Interviewer: The target is ribosomal protein S8 from Theileria: MKIYKTHYNKLNNMLYNKLNSINCIKNLKHIKLNNKKNYIIYNNQSNYLKILNKPTTYFKLNYKELIKITKKLKSGYIILSTPFGLLTNKKALIHKTGGVVLCYIK

The starting minibinder is: SAEDELEALIEKLKEVAKESYDEAFKVATEIIDRAAELVNKGEISDDTAEKVIDKVIEILDSN

A model of the two together, with the target as the first chain:
């Protein structure tokens, strides 16, 4: 079973805790050796998980764009960072908000 | 020594990993927590602990 290791920051911690709560990942653990060596490890439990929030890329959708993307997603979904917190595309549409896309799950 | 303690736990992990992933993950968690504790006490370097963690991950990925 593949274990993934990524750097800890507040946004990543929130994202991976949300992914754990919806059973997309398991065995979530925060490892802090010092302020510079601070990691999150996990196993992927979904059929497909693509992390999309990278330091050099910024994938933002407004509300109208999110409606269009949601129609194309069908069985998959995305998690967005919104003014209301981390939301799935369905919950973000209920709040009539867009946001920054953090990941895609199928 | 602290490094000898961690090496013994890694050998235990290798044996448990042949039999049960769930039990191996419990042993791996123990190793990771102990390595972090030893860094906090100043008994091993953060570089040494990182190598131990990477070895633990490698063992779990191999099984």

Designer: All structures and binding effects here are computed, not measured.

Interviewer: The first mutant changes binder Asp33 to Gln, Ala49 to Ile and Ile53 to Trp. Asp33 pairs with target Lys29, Ala49 touches target Leu33, and Ile53 touches target Ile31 and Leu33. Is the prediction better, worse or a tie?

Designer: Far worse, with no reliable placement on the target. Two enlarged side chains may crowd target Leu33, but no change is isolated. The start remains the incumbent, our best so far.

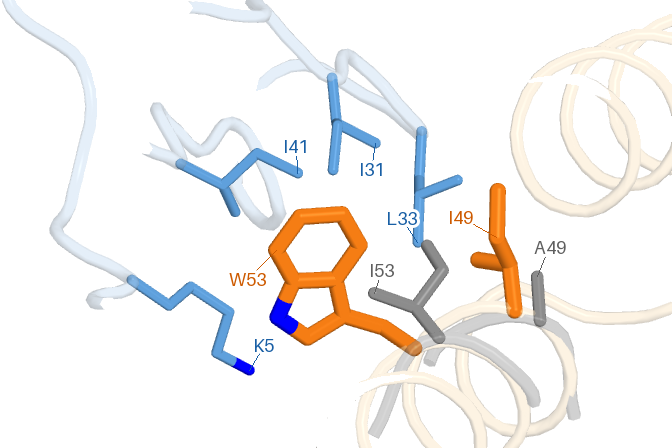
Ile53 to Trp and Ala49 to Ile, overlaid on the earlier pose near target Ile31 and Leu33, with old side chains gray, new ones orange and target residues blue. In every panel, a dashed line is a polar contact in that particular model; the text goes by what most predictions agree on, which may be fewer bonds.

Interviewer: Next come Ile32 to Thr, Val39 to Ile and Asp61 to Leu. Ile32 rests on target Lys29 and Ile31, Val39 grazes target Leu33, and Asp61 bonds to target Lys2 and the Ile3 backbone. Which way does predicted binding move?

Designer: Sharply downward, leaving no convincing complex. Thr offers less hydrophobic surface and Leu lacks polar side-chain atoms, so either could contribute.

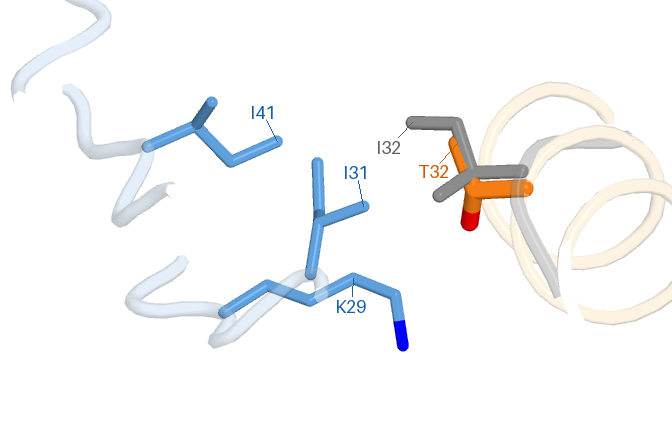
Ile32 to Thr, overlaid on the earlier pose near target Lys29 and Ile31.

Interviewer: Ala36 skims target Lys32 and Leu33. Is Ala36 to Val predicted to bind more tightly?

Designer: No, more weakly. Val packs against target Leu33 and binder Val39 reaches target Asn34, but binder Asp46 loses its hydrogen bond to that asparagine. The added bulk may shift the fit.

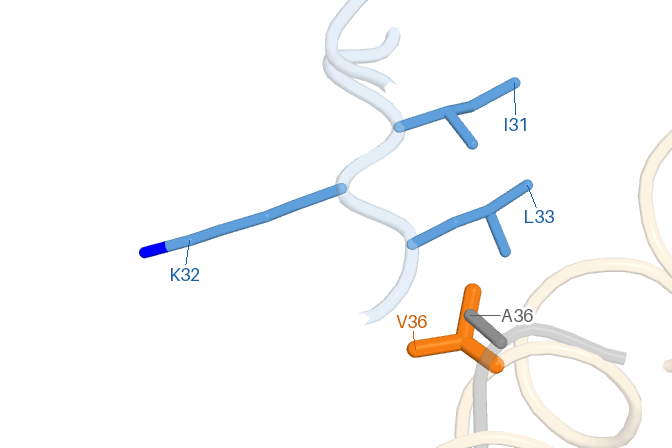
Ala36 to Val beside target Ile31, Lys32 and Leu33.

Interviewer: Take Ile32 to Leu, Asp46 to Glu and Asp61 to Glu. Asp46 hydrogen-bonds to target Asn34 and forms a salt bridge with target Lys37. What is the predicted verdict?

Designer: A tie, so the incumbent stays. Leu32 still touches target Ile31 and Glu61 keeps both polar links, while Glu46 trades its bonds for packing on target Leu33 and Asn34. Preserving each residue's character may explain the tolerance.

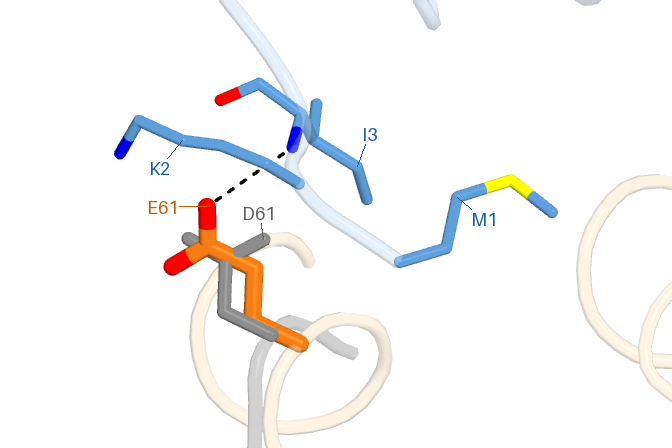
Asp61 to Glu beside target Met1, Lys2 and Ile3.

Interviewer: Now Phe25 to His, Val39 to Tyr and Glu50 to Lys. Phe25 lies on target Ile3 and Asn27, and Glu50 bonds to target Lys37 and Tyr39. Where does modelled binding go?

Designer: Steeply down, with no dependable pose. A positive charge facing target Lys37 is one plausible cause.

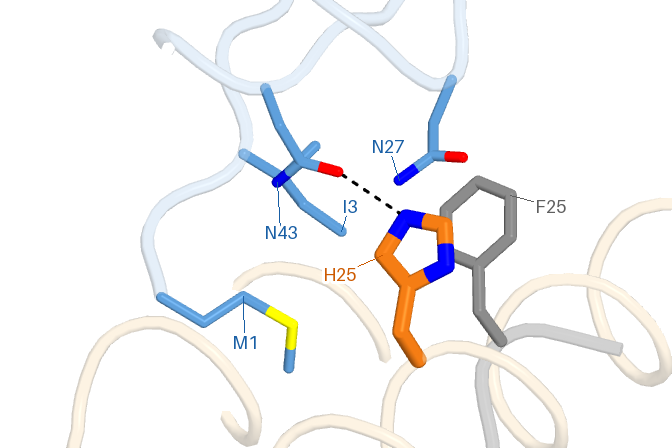
Phe25 to His near target Ile3 and Asn27.

Interviewer: What about Thr29 to Asn, Ala49 to Val and Glu50 to Tyr? Thr29 leans on target Lys29. Is tighter binding expected?

Designer: No, far weaker, and the docking is uncertain. Position 50 again loses its acid, though the other changes could share the blame.

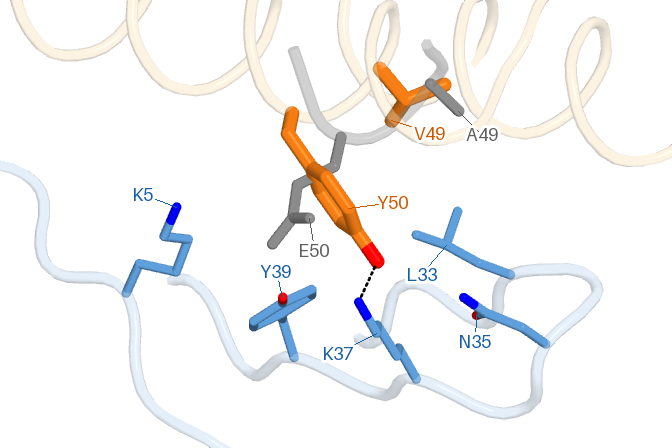
Glu50 to Tyr and Ala49 to Val near target Leu33, Lys37 and Tyr39.

Interviewer: Consider Phe25 to Tyr, Ile53 to Tyr and Ile57 to Val. Ile57 sits against target Ile3 and Lys5. How is this mutant predicted to compare?

Designer: Far worse, without a trustworthy pose. Two hydroxyls enter largely hydrophobic contacts while position 57 shrinks, and those effects can't be separated.

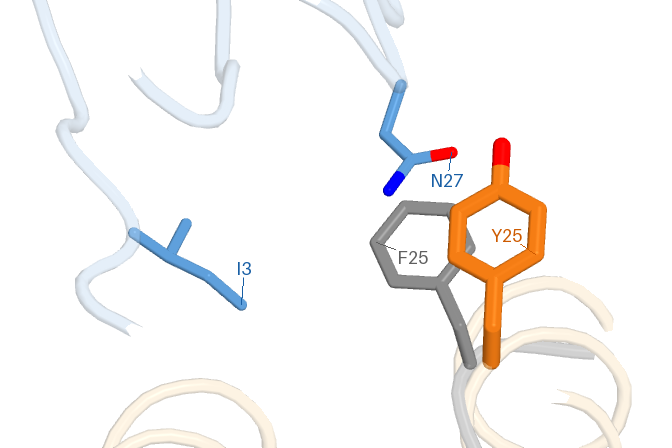
Phe25 to Tyr, overlaid on the earlier pose near target Ile3 and Asn27.

Interviewer: Then Phe25 to Ile, Asp46 to Glu and Ile57 to Glu, at the same contacts. Does predicted binding rise or fall?

Designer: It falls heavily, and no clear arrangement emerges. Glu46 appeared in a tie, so I suspect the lost ring or the charge beside target Ile3.

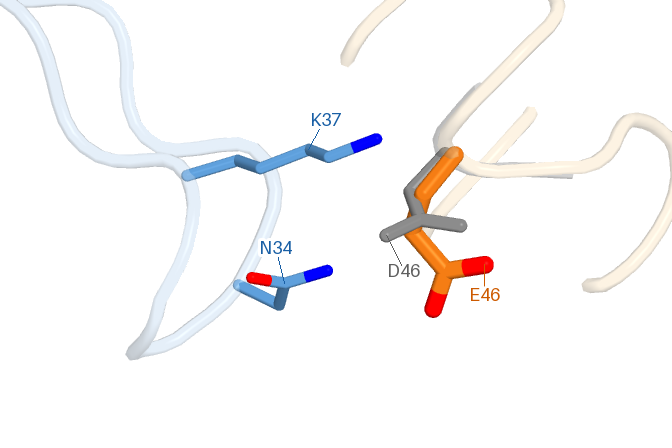
Asp46 to Glu, overlaid on the earlier pose near target Asn34 and Lys37.

Interviewer: Does Phe25 to Trp alone, over target Ile3 and Asn27, tighten predicted binding?

Designer: Yes, and it becomes the incumbent. Trp keeps both contacts and adds target Ile41. The larger ring probably covers more of the hydrophobic strand surface.

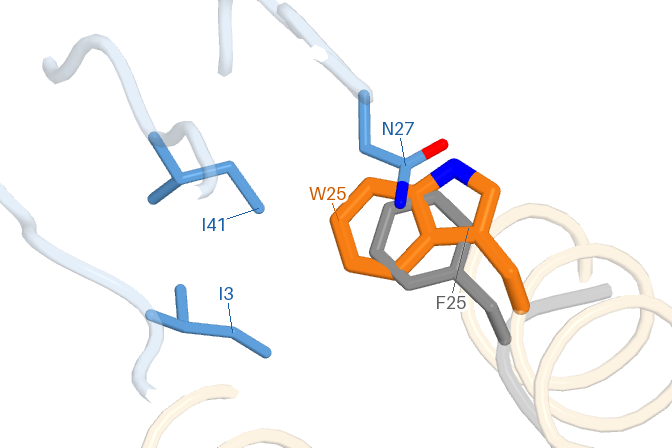
Phe25 to Trp beside target Ile3, Asn27 and Ile41.

Interviewer: Asp46 to Lys replaces a partner of target Asn34 and Lys37. Better, worse or level in the prediction?

Designer: Far worse. Lys merely packs on target Asn34. Binder Asp47 also loses its salt bridge to target Lys37, and Glu50 its hydrogen bond to target Tyr39. Charge repulsion probably unsettles the whole cluster.

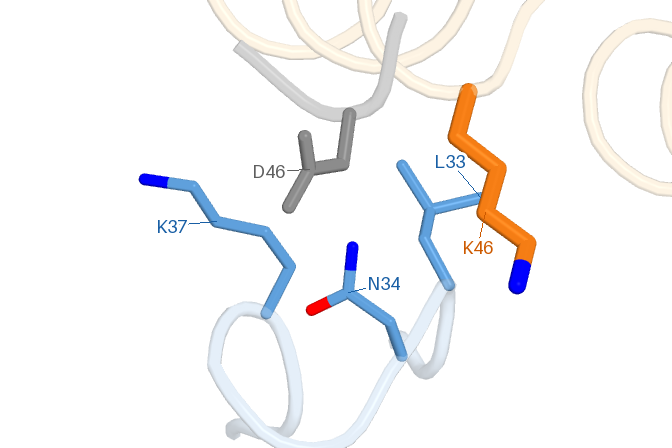
Asp46 to Lys beside target Leu33, Asn34 and Lys37.

Interviewer: Try Ala49 to Phe, Glu50 to Thr and Leu60 to Trp. Glu50 now bridges target Lys5 as well as Lys37, and Leu60 touches target Ile3. What direction is predicted?

Designer: Far downward, with no settled pose. Removing those salt bridges or adding two bulky rings could each be responsible.

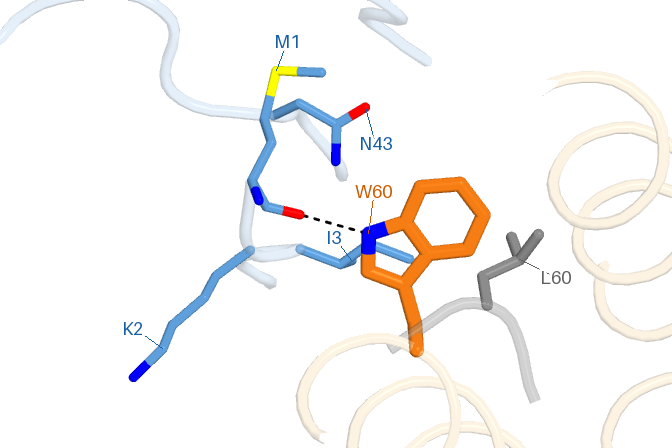
Leu60 to Trp near target Met1, Lys2 and Ile3.

Interviewer: Next are Tyr21 to Phe, Asn40 to His and Asp61 to Asn. Tyr21 touches target Met1 and hydrogen-bonds to target Asn43, Asn40 has no lasting contact, and Asp61 bonds to the target's Ile3 backbone. Is the modelled grip tighter?

Designer: Yes, and this is the new incumbent. Phe21 packs on target Met1, Ile3 and Asn27, His40 bonds to the target's Lys32 backbone, and Asn61 keeps its backbone bond. Trp25 exchanges target Ile3 for Lys29. Better packing and the new bond may both help, but no single change earns the credit.

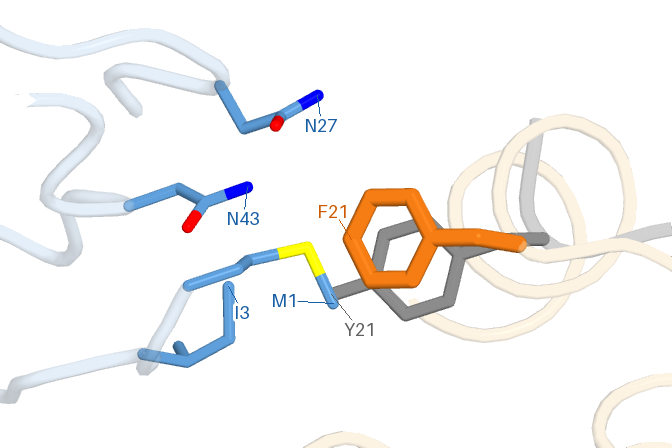
Tyr21 to Phe beside target Met1, Ile3, Asn27 and Asn43.

Interviewer: How would you tag the prediction for Thr29 to Gln, Ala36 to Trp and Ile57 to Glu? Ile57 now touches target Ile41 too, Thr29 meets target Lys29, and Ala36 brushes target Leu33.

Designer: Far worse, lacking a credible pose. Even Val was unfavorable at 36, so Trp may not fit, and burying Glu57 could also be costly.

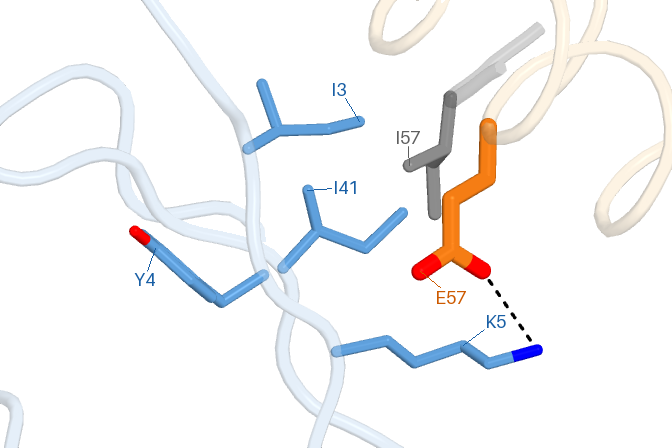
Ile57 to Glu near target Ile3, Lys5 and Ile41.

Interviewer: Ile32 contacts target Lys29 and Ile31. Where does Ile32 to Lys send predicted binding?

Designer: A long way down. Lys retains only target Ile31, and binder Trp25 slips from target Lys29 and Ile41 back to Ile3. Since Leu was tolerated, the charge near target Lys29 is the likely problem.

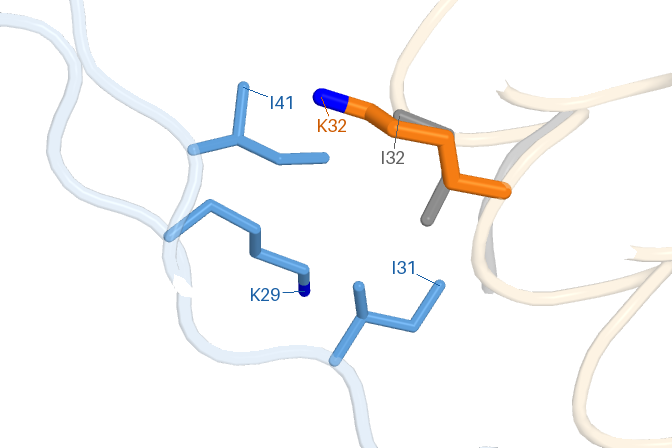
Ile32 to Lys beside target Lys29, Ile31 and Ile41.

Interviewer: Should Leu60 to Phe, against target Ile3, strengthen computed binding?

Designer: No, it weakens. Phe60 still touches target Ile3, but binder Phe21 loses target Ile3 and Asn27, despite gaining Asn43. The new ring may displace the existing one.

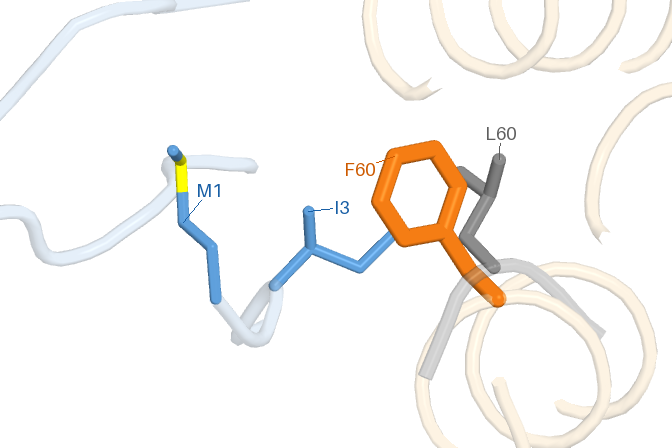
Leu60 to Phe beside target Met1 and Ile3.

Interviewer: What is the forecast for Ile53 to Leu, over target Ile31 and Leu33?

Designer: A tie, so it isn't carried forward. Leu keeps target Ile31 and exchanges Leu33 for Lys5, Tyr39 and Ile41, while binder Thr29 and Ile32 leave target Lys29. Gains and losses seem to cancel.

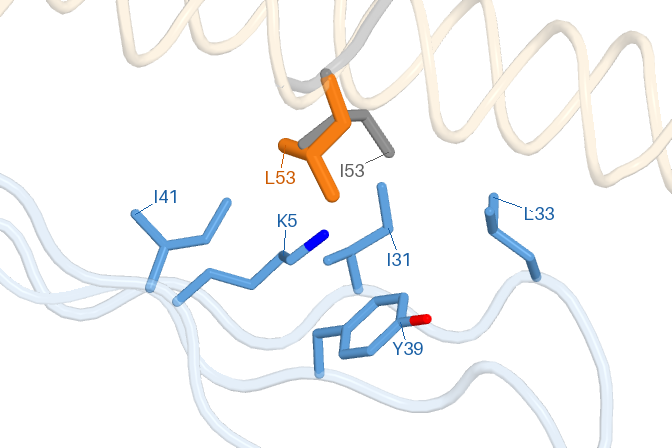
Ile53 to Leu among target Lys5, Ile31, Leu33, Tyr39 and Ile41.

Interviewer: Combine Phe21 to Tyr, Asp46 to Glu and Ile53 to Met. Phe21 covers target Met1, Ile3 and Asn27, and the others hold the contacts described earlier. Which way does the prediction go?

Designer: Downward. Tyr21 regains the bond to target Asn43 but gives up that packing, Glu46 touches target Asn34 and Lys37 without bonding, and Met53 swaps target Leu33 for Tyr39. Any of these might contribute.

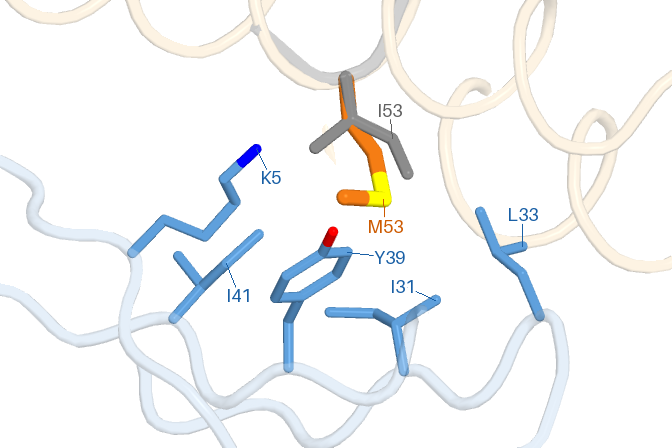
Ile53 to Met near target Ile31, Leu33 and Tyr39.

Interviewer: Asp33 forms a salt bridge with target Lys29. Is Asp33 to Tyr expected to bind more tightly?

Designer: No, predicted binding is essentially unchanged, and the incumbent stands. Tyr packs on target Ile31, which may offset the lost bridge and some lost packing elsewhere.

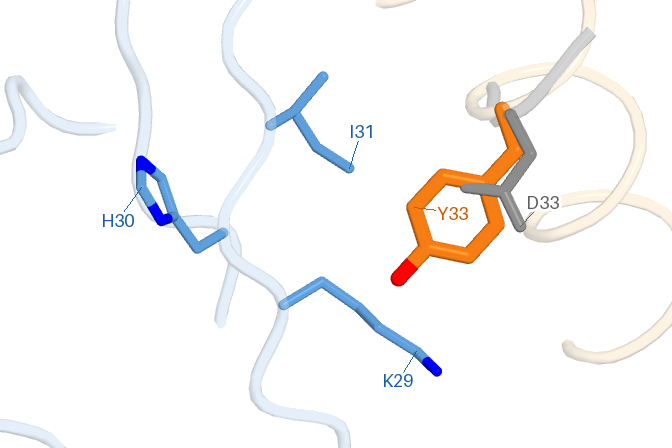
Asp33 to Tyr beside target Lys29, His30 and Ile31.

Interviewer: Now Ala36 to Val, Asp46 to Glu and Leu60 to Thr, which face target Leu33, the Asn34 and Lys37 pair, and Ile3 respectively. Better, worse or tied, as modelled?

Designer: Worse. Val36 only brushes the target, Glu46 bonds to target Asn34 but misses Lys37, and Thr60 still touches target Ile3. Val36 was unfavorable alone, so it may explain part of the drop.

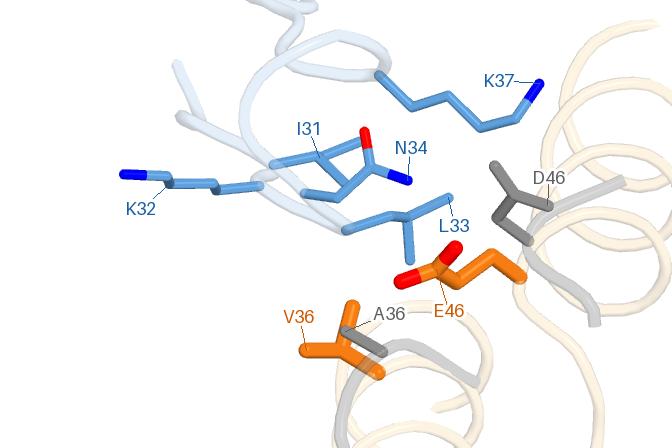
Asp46 to Glu and Ala36 to Val near target Leu33, Asn34 and Lys37.

Interviewer: Which design is best overall?

Designer: The one carrying Tyr21 to Phe, Phe25 to Trp, Asn40 to His and Asp61 to Asn. It is predicted to bind far better than the start, with a confidently modelled interface: SAEDELEALIEKLKEVAKESFDEAWKVATEIIDRAAELVHKGEISDDTAEKVIDKVIEILNSN

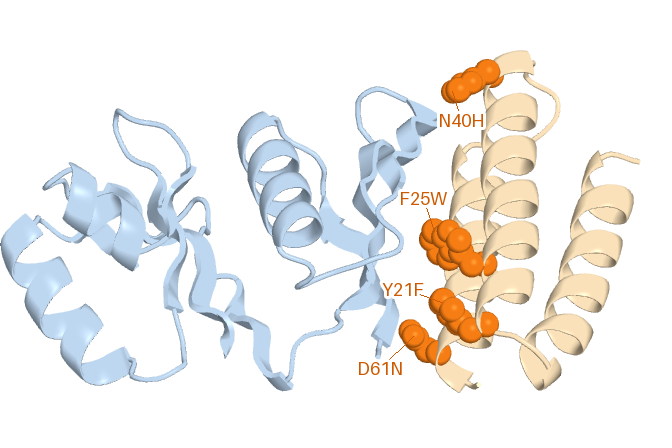
The final complex, with the target pale blue, the binder pale orange and side chains that differ from the start as orange spheres.

Interviewer: What does this target want from a binder?

Designer: The predictions favor hydrophobic cover for its strands, bordered by acids facing its lysines. On the binder's second helix, that means Trp25 reaching target Ile41, Phe21 over target Met1 and Ile3, and an uncharged aliphatic residue at 32. On the third, it means Ile or Leu at 53, Ile57 and Leu60, with Asp46, Asp47, Glu50 and Asp54 meeting target Lys37 and Lys5. His40 and Asn61 bond to the target's backbone, though they, like Phe21, were favored only as a group.

The predictions disfavor Lys at 32 or 46, extra bulk at 36 and an aromatic ring at 60. Enlarging Ala49, replacing Glu50, and putting a ring at 53 or an acid at 57 also look risky, but that evidence comes only from combined changes.